Q: What surface does this minibinder cover on its target, a Trifolium cytochrome P450?

The target sequence, possibly a single domain: MKILSWNIRGLGGLEKRKAVSRLVGDKHPFILCLQETKMQVCDASLCSAIWGCSSYDFSYLSSVGASGGLLTIWDSSEVEVWASTSREHVLWCHGRFIKSGEHFYLANVYAPCDLCAK

The starting binder: DKETEELIAELMEQMFEMPPKLDDKQREKLAKKLYKVFKKEPGMVIFLTKSGRVIINYSNEEEEEE

The two are predicted to dock like this:
């Protein structure tokens, strides 16, 4: 079981998406957490480009303009997510690992030094 | 460091509202771990299990050159 975290610092460009796709192909994570995506919307097209042909699902928190943004993608054949909620700077997922049945909470967090300025 | 402490306090408040519930000792231990990680990286992942395991991951990868 692998959970990967990466502060990507922008996911709008083709080169960053290719780099993330390569990492997914090399490591085959159960869950991938990306921070500072700088994306207001993350859709299935973006996630398919990253995750490839394996089954997946995802949740995201929109950036505020060009600041922040979170994306969590998981292998839907290994992980079952029941709920995803967000608060300032945190994207939560609540679910279980299908094989073991163990319940979990996962927080994808991005905490820039300038939090109070928002 | 004060901004980091405030973020940790907010995270702990949010986690307290969600199952599984952590007791006071578990919350203290988590807050200390979060503080150590945030001093090094602004991005991280916190993983909690129903059994009470707490895992904190952050990226160690260097920036890629394009």
């Amino acid at each position: 079981m692998k959970i990967l975290s990466w502060n990507i610092r922008g996911l709008g460009g083709l080169e960053k998406r290719k780099a993330v796709s390569r990492l997914v192909g090399d490591k085959h994570p159960f869950i991938l957490c990306l921070q500072e995506t700088k994306m207001q919307v993350c859709d299935a097209s973006l996630c398919s480009a990253i995750w490839g042909c394996s089954s997946y699902d995802f949740s995201y928190l929109s950036s505020v303009g060009a600041s922040g943004g979170l994306l969590t993608i998981w292998d839907s054949s290994e992980v079952e997510v029941w709920a995803s909620t967000s608060r300032e700077h945190v994207l939560w997922c609540h679910g279980r690992f299908i094989k073991s049945g163990e319940h979990f909470y996962l927080a994808n967090v991005y905490a820039p030094c300038d939090l109070c300025a928002k | 460091d004060k901004e980091t402490e405030e973020l940790i306090a907010e995270l702990m408040e949010q986690m307290f509202e969600m199952p599984p519930k952590l007791d006071d000792k578990q919350r203290e231990k988590l807050a200390k771990k979060l503080y150590k990680v945030f001093k090094k990286e602004p991005g991280m992942v916190i993983f909690l299990t129903k059994s009470g395991r707490v895992i904190i991951n952050y990226s160690n990868e260097e920036e890629e050159e394009e």

A: It covers a largely hydrophobic set of strands and adjoining loops, pairing a strand with the target's and laying a helix alongside. Every structure and effect on binding here is computed, a judgement of a predicted interface rather than a measurement.

Q: Each variant mutates the incumbent, the best binder so far, and is compared with it. What does Thr49Lys do?

A: It is predicted to be deleterious. Thr49 hydrogen-bonds to target Glu102 and rests against it. Lysine could complement that charge, yet the variant cannot be placed reliably, leaving the cause unclear.

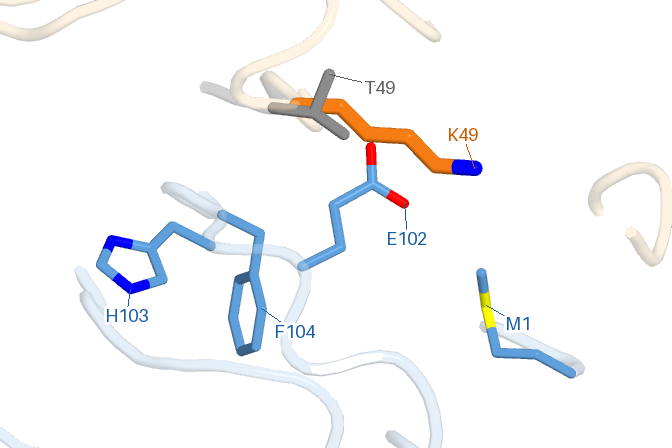
Thr49Lys near target Glu102 and Phe104, with the old side chain gray, the new orange and target residues blue. Each close-up shows one of several predicted models, with close polar atoms joined by dashes; the text counts only contacts that most of the models share.

Q: And Glu17Leu+Leu48Phe?

A: The pair is predicted to be neutral, so the incumbent stays. Leu17 gives up a salt bridge to target Arg87, while binder Glu10 gains one, perhaps compensating. Phe48 keeps leucine's contacts with target Trp92 and Tyr105.

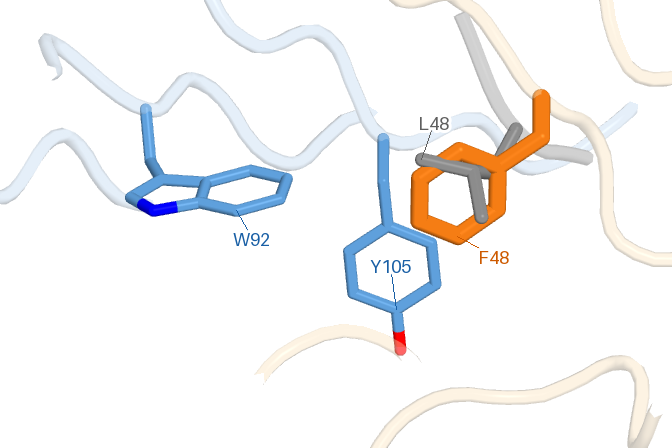
Leu48Phe beside target Trp92 and Tyr105.

Q: How does Met18Ser+Asn57Ala fare?

A: It is inferior by the score, and its pose is uncertain. Loop residue Met18 lies against target Trp92 and Tyr105, and Asn57 hydrogen-bonds to the backbone of target Ile3. Shortening either could be responsible.

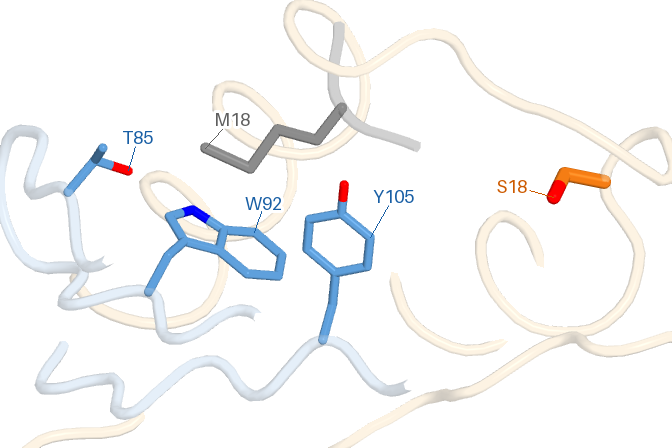
Met18Ser, overlaid on the earlier pose, near target Trp92 and Tyr105.

Q: What about Leu7Val+Gln14Glu?

A: This variant is predicted to be deleterious. In the first helix, Leu7 contacts target Ala111, while Gln14 meets target Arg87 and hydrogen-bonds to Trp92. Reduced reach or added charge might hurt, but there is no dependable pose to inspect.

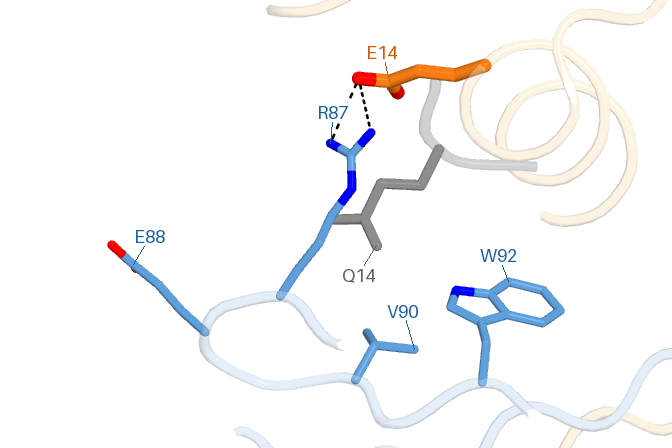
Gln14Glu near target Arg87 and Trp92.

Q: What happens with Tyr35Arg?

A: It is far superior by the score and becomes the incumbent. Neither side chain, on the second helix, steadily contacts the target. Elsewhere, binder Glu10 no longer sits near the like charge of target Glu88, but the salt bridge from binder Glu17 also disappears. The contacts do not readily explain so large a gain.

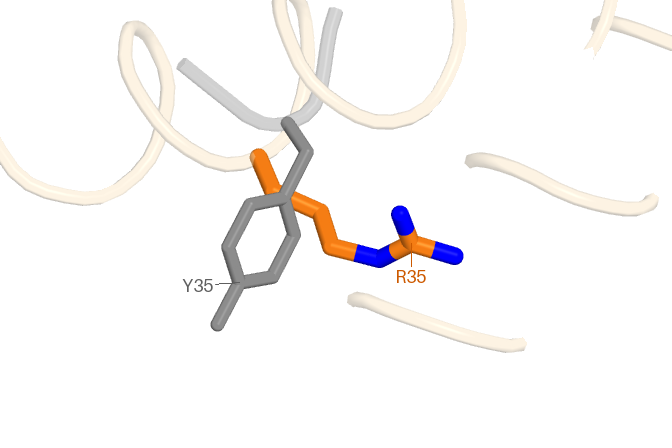
Tyr35Arg, with no target residue close enough to draw.

Q: And Lys50Ser?

A: By the score, it is inferior. Serine keeps this loop's contacts with target His103 and adds a hydrogen bond there, but the backbone bond to target Glu102 goes, which may outweigh the addition.

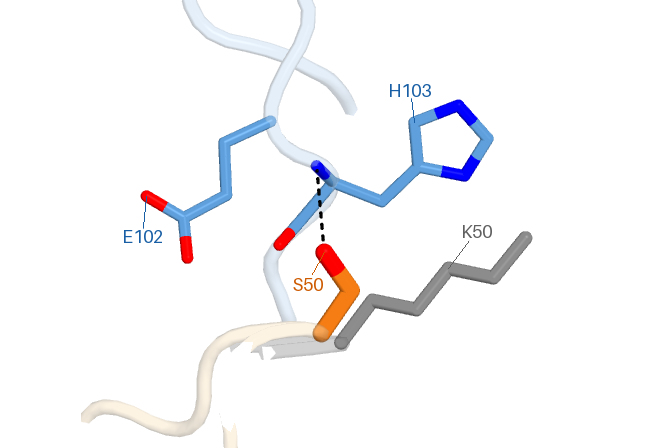
Lys50Ser beside target Glu102 and His103.

Q: What does Glu62Gln do?

A: It is predicted to be neutral and is not kept. Glu62, in the binder's tail, has no lasting partner, and glutamine only grazes target Lys2, Leu4 and Lys27.

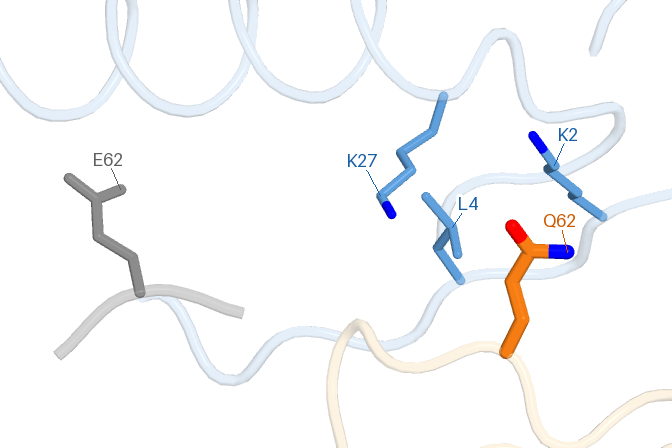
Glu62Gln near target Lys2, Leu4 and Lys27, with the old binder overlaid on the new pose.

Q: How about Met15Phe+Phe38Tyr?

A: Together they are predicted to be strongly deleterious. Position 15 still meets target Trp92, while Tyr38 keeps target Ala111 but trades Val109 for Leu115. Binder Leu7 and Leu11 lose target His89 and Val90, respectively. Extra bulk or the hydroxyl may disturb helix packing, though neither mutation is isolated.

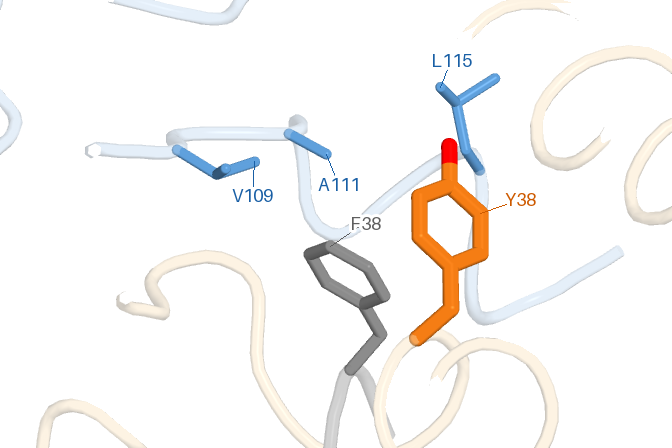
Phe38Tyr near target Val109, Ala111 and Leu115.

Q: And Thr49Ile?

A: It is far inferior by the score. Threonine rests on target Glu102, whereas the isoleucine variant has no trustworthy placement. Since lysine also fares poorly, this strand position may need a small polar side chain.

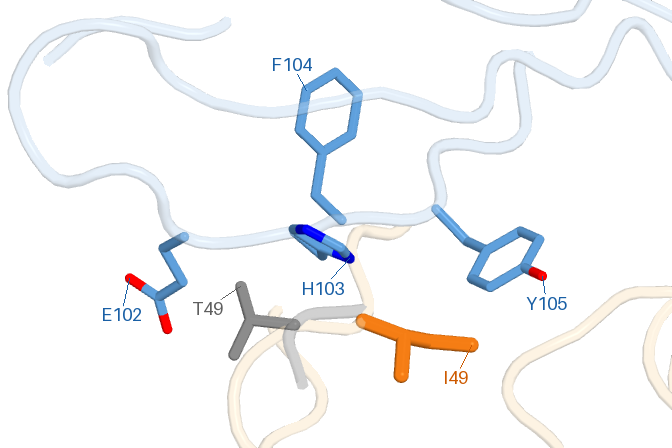
Thr49Ile near target Glu102, His103 and Phe104.

Q: What comes of Asn60His?

A: The score is about level, so the incumbent stands. Asparagine brushes target Trp6; histidine settles against it and forms a backbone hydrogen bond with target Ser5. These added tail contacts bring no evident advantage.

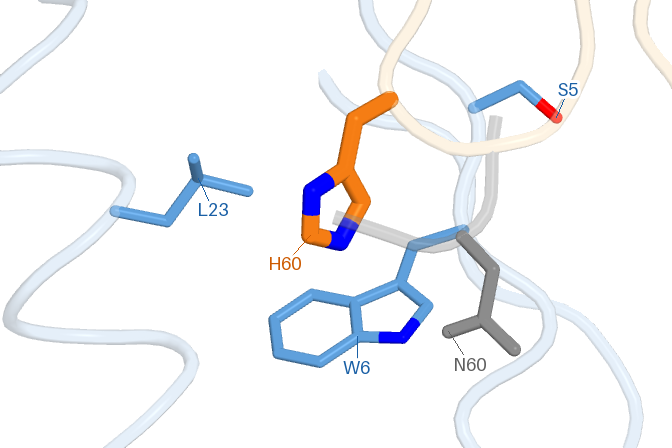
Asn60His near target Ser5 and Trp6, with the old binder overlaid on the new pose.

Q: What about Gly43Ala+Leu48Ile?

A: That combination is predicted to be strongly deleterious. Where glycine only skims the surface, Ala43 contacts target Asn7 and Gln35. Along the same strand, Ile48 keeps its backbone bond to target Tyr105 but loses packing against that ring and target Trp92.

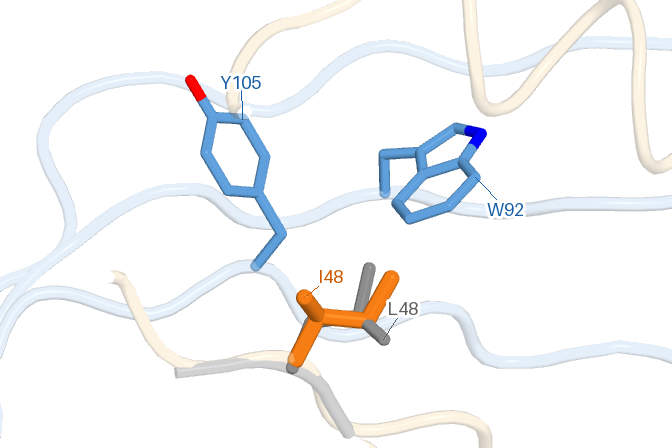
Leu48Ile in the double mutant, beside target Trp92 and Tyr105.

Q: And Leu48Ile alone?

A: It too is far inferior by the score, so the penalty does not require Ala43. The same aromatic packing disappears. Isoleucine branches next to the backbone and probably fits these rings less well than leucine or phenylalanine, which branch farther out.

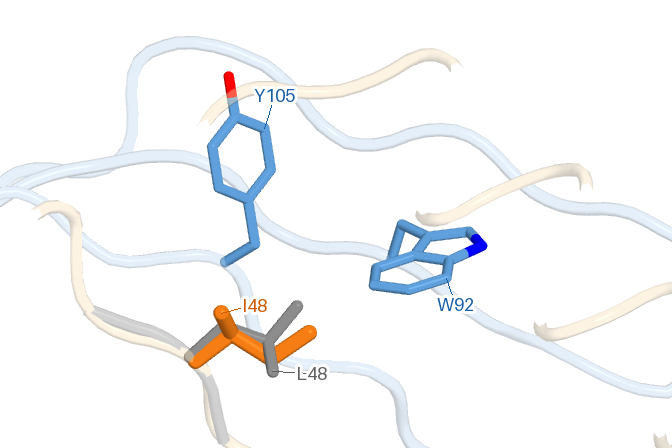
Leu48Ile alone, beside target Trp92 and Tyr105.

Q: How does Phe47Leu+Asn57Asp do?

A: A large deleterious effect is predicted. Leu47 still contacts target Ile3, Phe97 and Phe104, but neighbouring binder Leu48 loses its aromatic packing. Asp57 loses the hydrogen bond to target Ile3's backbone, plausibly because it lacks asparagine's amide donor. Either mutation could be responsible.

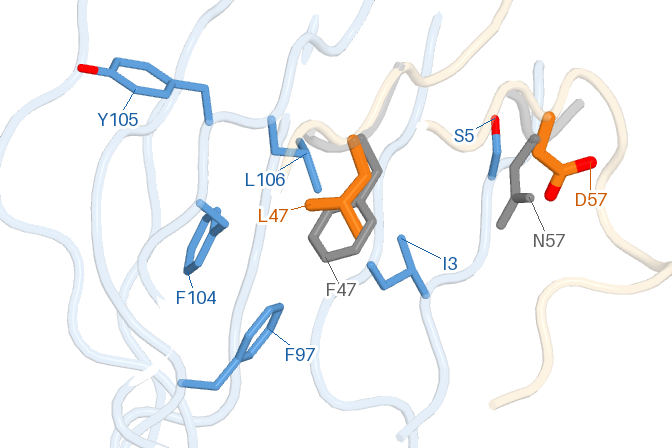
Phe47Leu+Asn57Asp near target Ile3, Ser5, Phe97 and Phe104.

Q: What about Val45Thr+Glu62Ser?

A: This variant is superior by the score and takes over as incumbent. Val45 contacts target Ser5, Cys33 and Leu106; the similarly shaped but more polar threonine retains only Cys33. Ser62 lightly touches target Ile3, and binder Phe47 gains target Met1. These shifts neither clearly explain the gain nor assign it to one mutation.

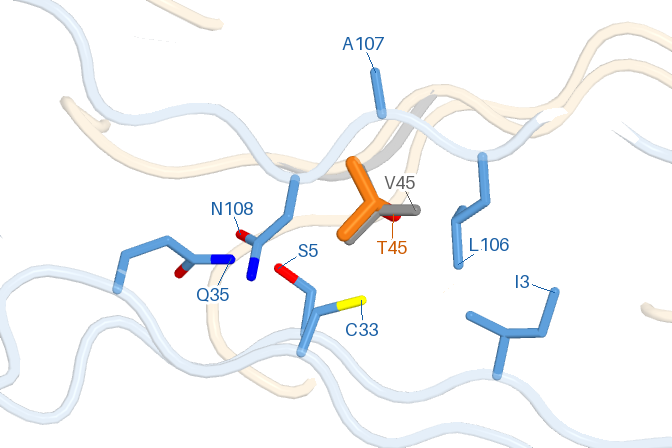
Val45Thr near target Ser5, Cys33 and Leu106.

Q: And Glu61Leu?

A: It is predicted to be strongly deleterious. Glutamate grazes target Ser5, whereas leucine lies against target Trp6 and Leu23. However, binder Leu11 loses target Val109, so new tail packing may come at the helix's expense.

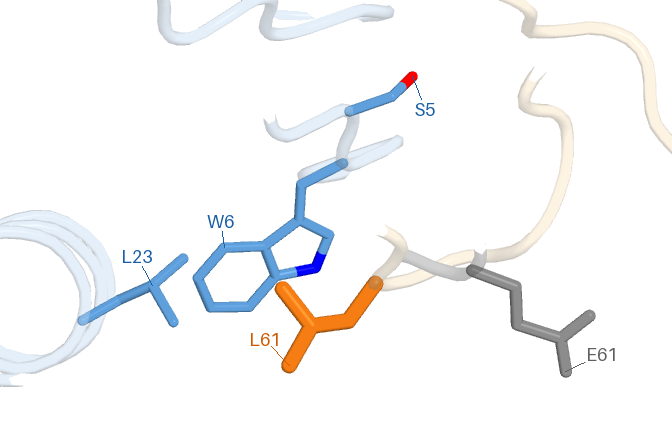
Glu61Leu near target Trp6 and Leu23, with the old binder overlaid on the new pose.

Q: What does Met44Leu do?

A: It is predicted to be beneficial and is carried forward. Both residues pair with target Val109 through the backbone and pack against it. With those contacts unchanged, one possibility is that the less flexible leucine steadies the strand.

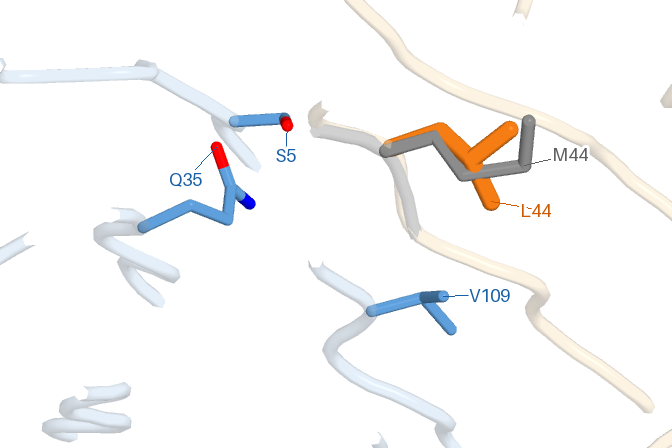
Met44Leu near target Ser5, Gln35 and Val109.

Q: How about Leu48Ile+Glu64Leu?

A: The pair is inferior by the score. Ile48 retains target Trp92 here but again loses packing on Tyr105. Position 64, previously unengaged, reaches target Ile3, and binder Glu63 forms a salt bridge with target Lys27, apparently without making up the loss.

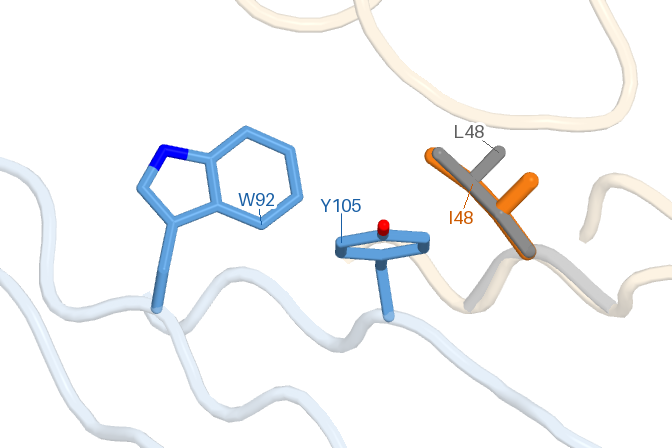
Leu48Ile next to target Trp92 and Tyr105.

Q: And Ser62Gln?

A: The prediction is neutral, and serine stays. Neither residue holds a stable target contact in this comparison, consistent with a tolerant tail position.

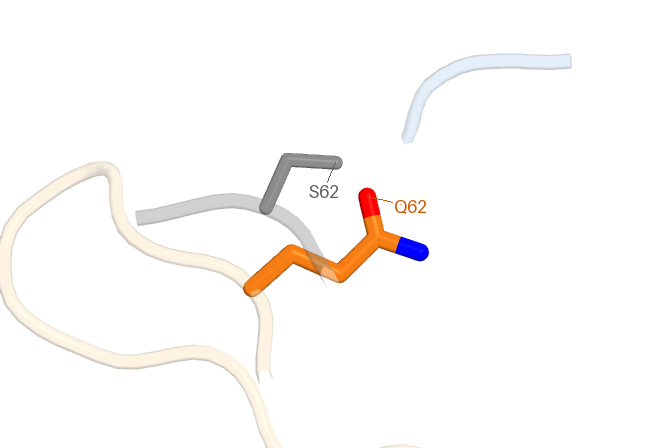
Ser62Gln, with no target residue near enough to show.

Q: Which design is best overall?

A: The binder carrying Tyr35Arg+Met44Leu+Val45Thr+Glu62Ser, which is far superior to the start by the score and has a confidently predicted interface.

Its sequence: DKETEELIAELMEQMFEMPPKLDDKQREKLAKKLRKVFKKEPGLTIFLTKSGRVIINYSNESEEEE

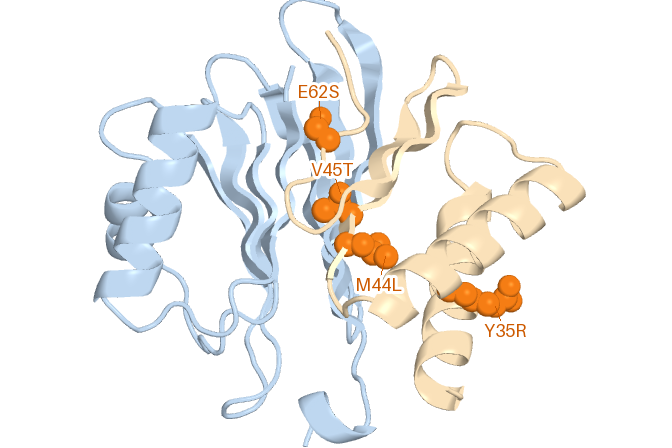
The final complex, with the target pale blue, the binder pale orange and mutated side chains as orange spheres.

Q: What does this target want from a binder?

A: The predictions favor a strand whose residues 44, 46 and 48 pair with the backbone of target Val109, Ala107 and Tyr105. Hydrophobic side chains surround it: binder Leu7, Leu11 and Phe38 cover the area around target Val109, binder Met15 and Met18 meet target Trp92, and binder Phe47 lies against target Ile3, Phe97 and Phe104.

On the binder, they favor leucine at 44, leucine or possibly phenylalanine at 48, and Thr49 and Lys50 beside target Glu102. Arg35 is strongly favored without a steady contact, while Thr45 and Ser62 are supported only as a pair. They argue against isoleucine at 48, lysine or isoleucine at 49, and adding hydrophobic tail contacts when central packing is lost.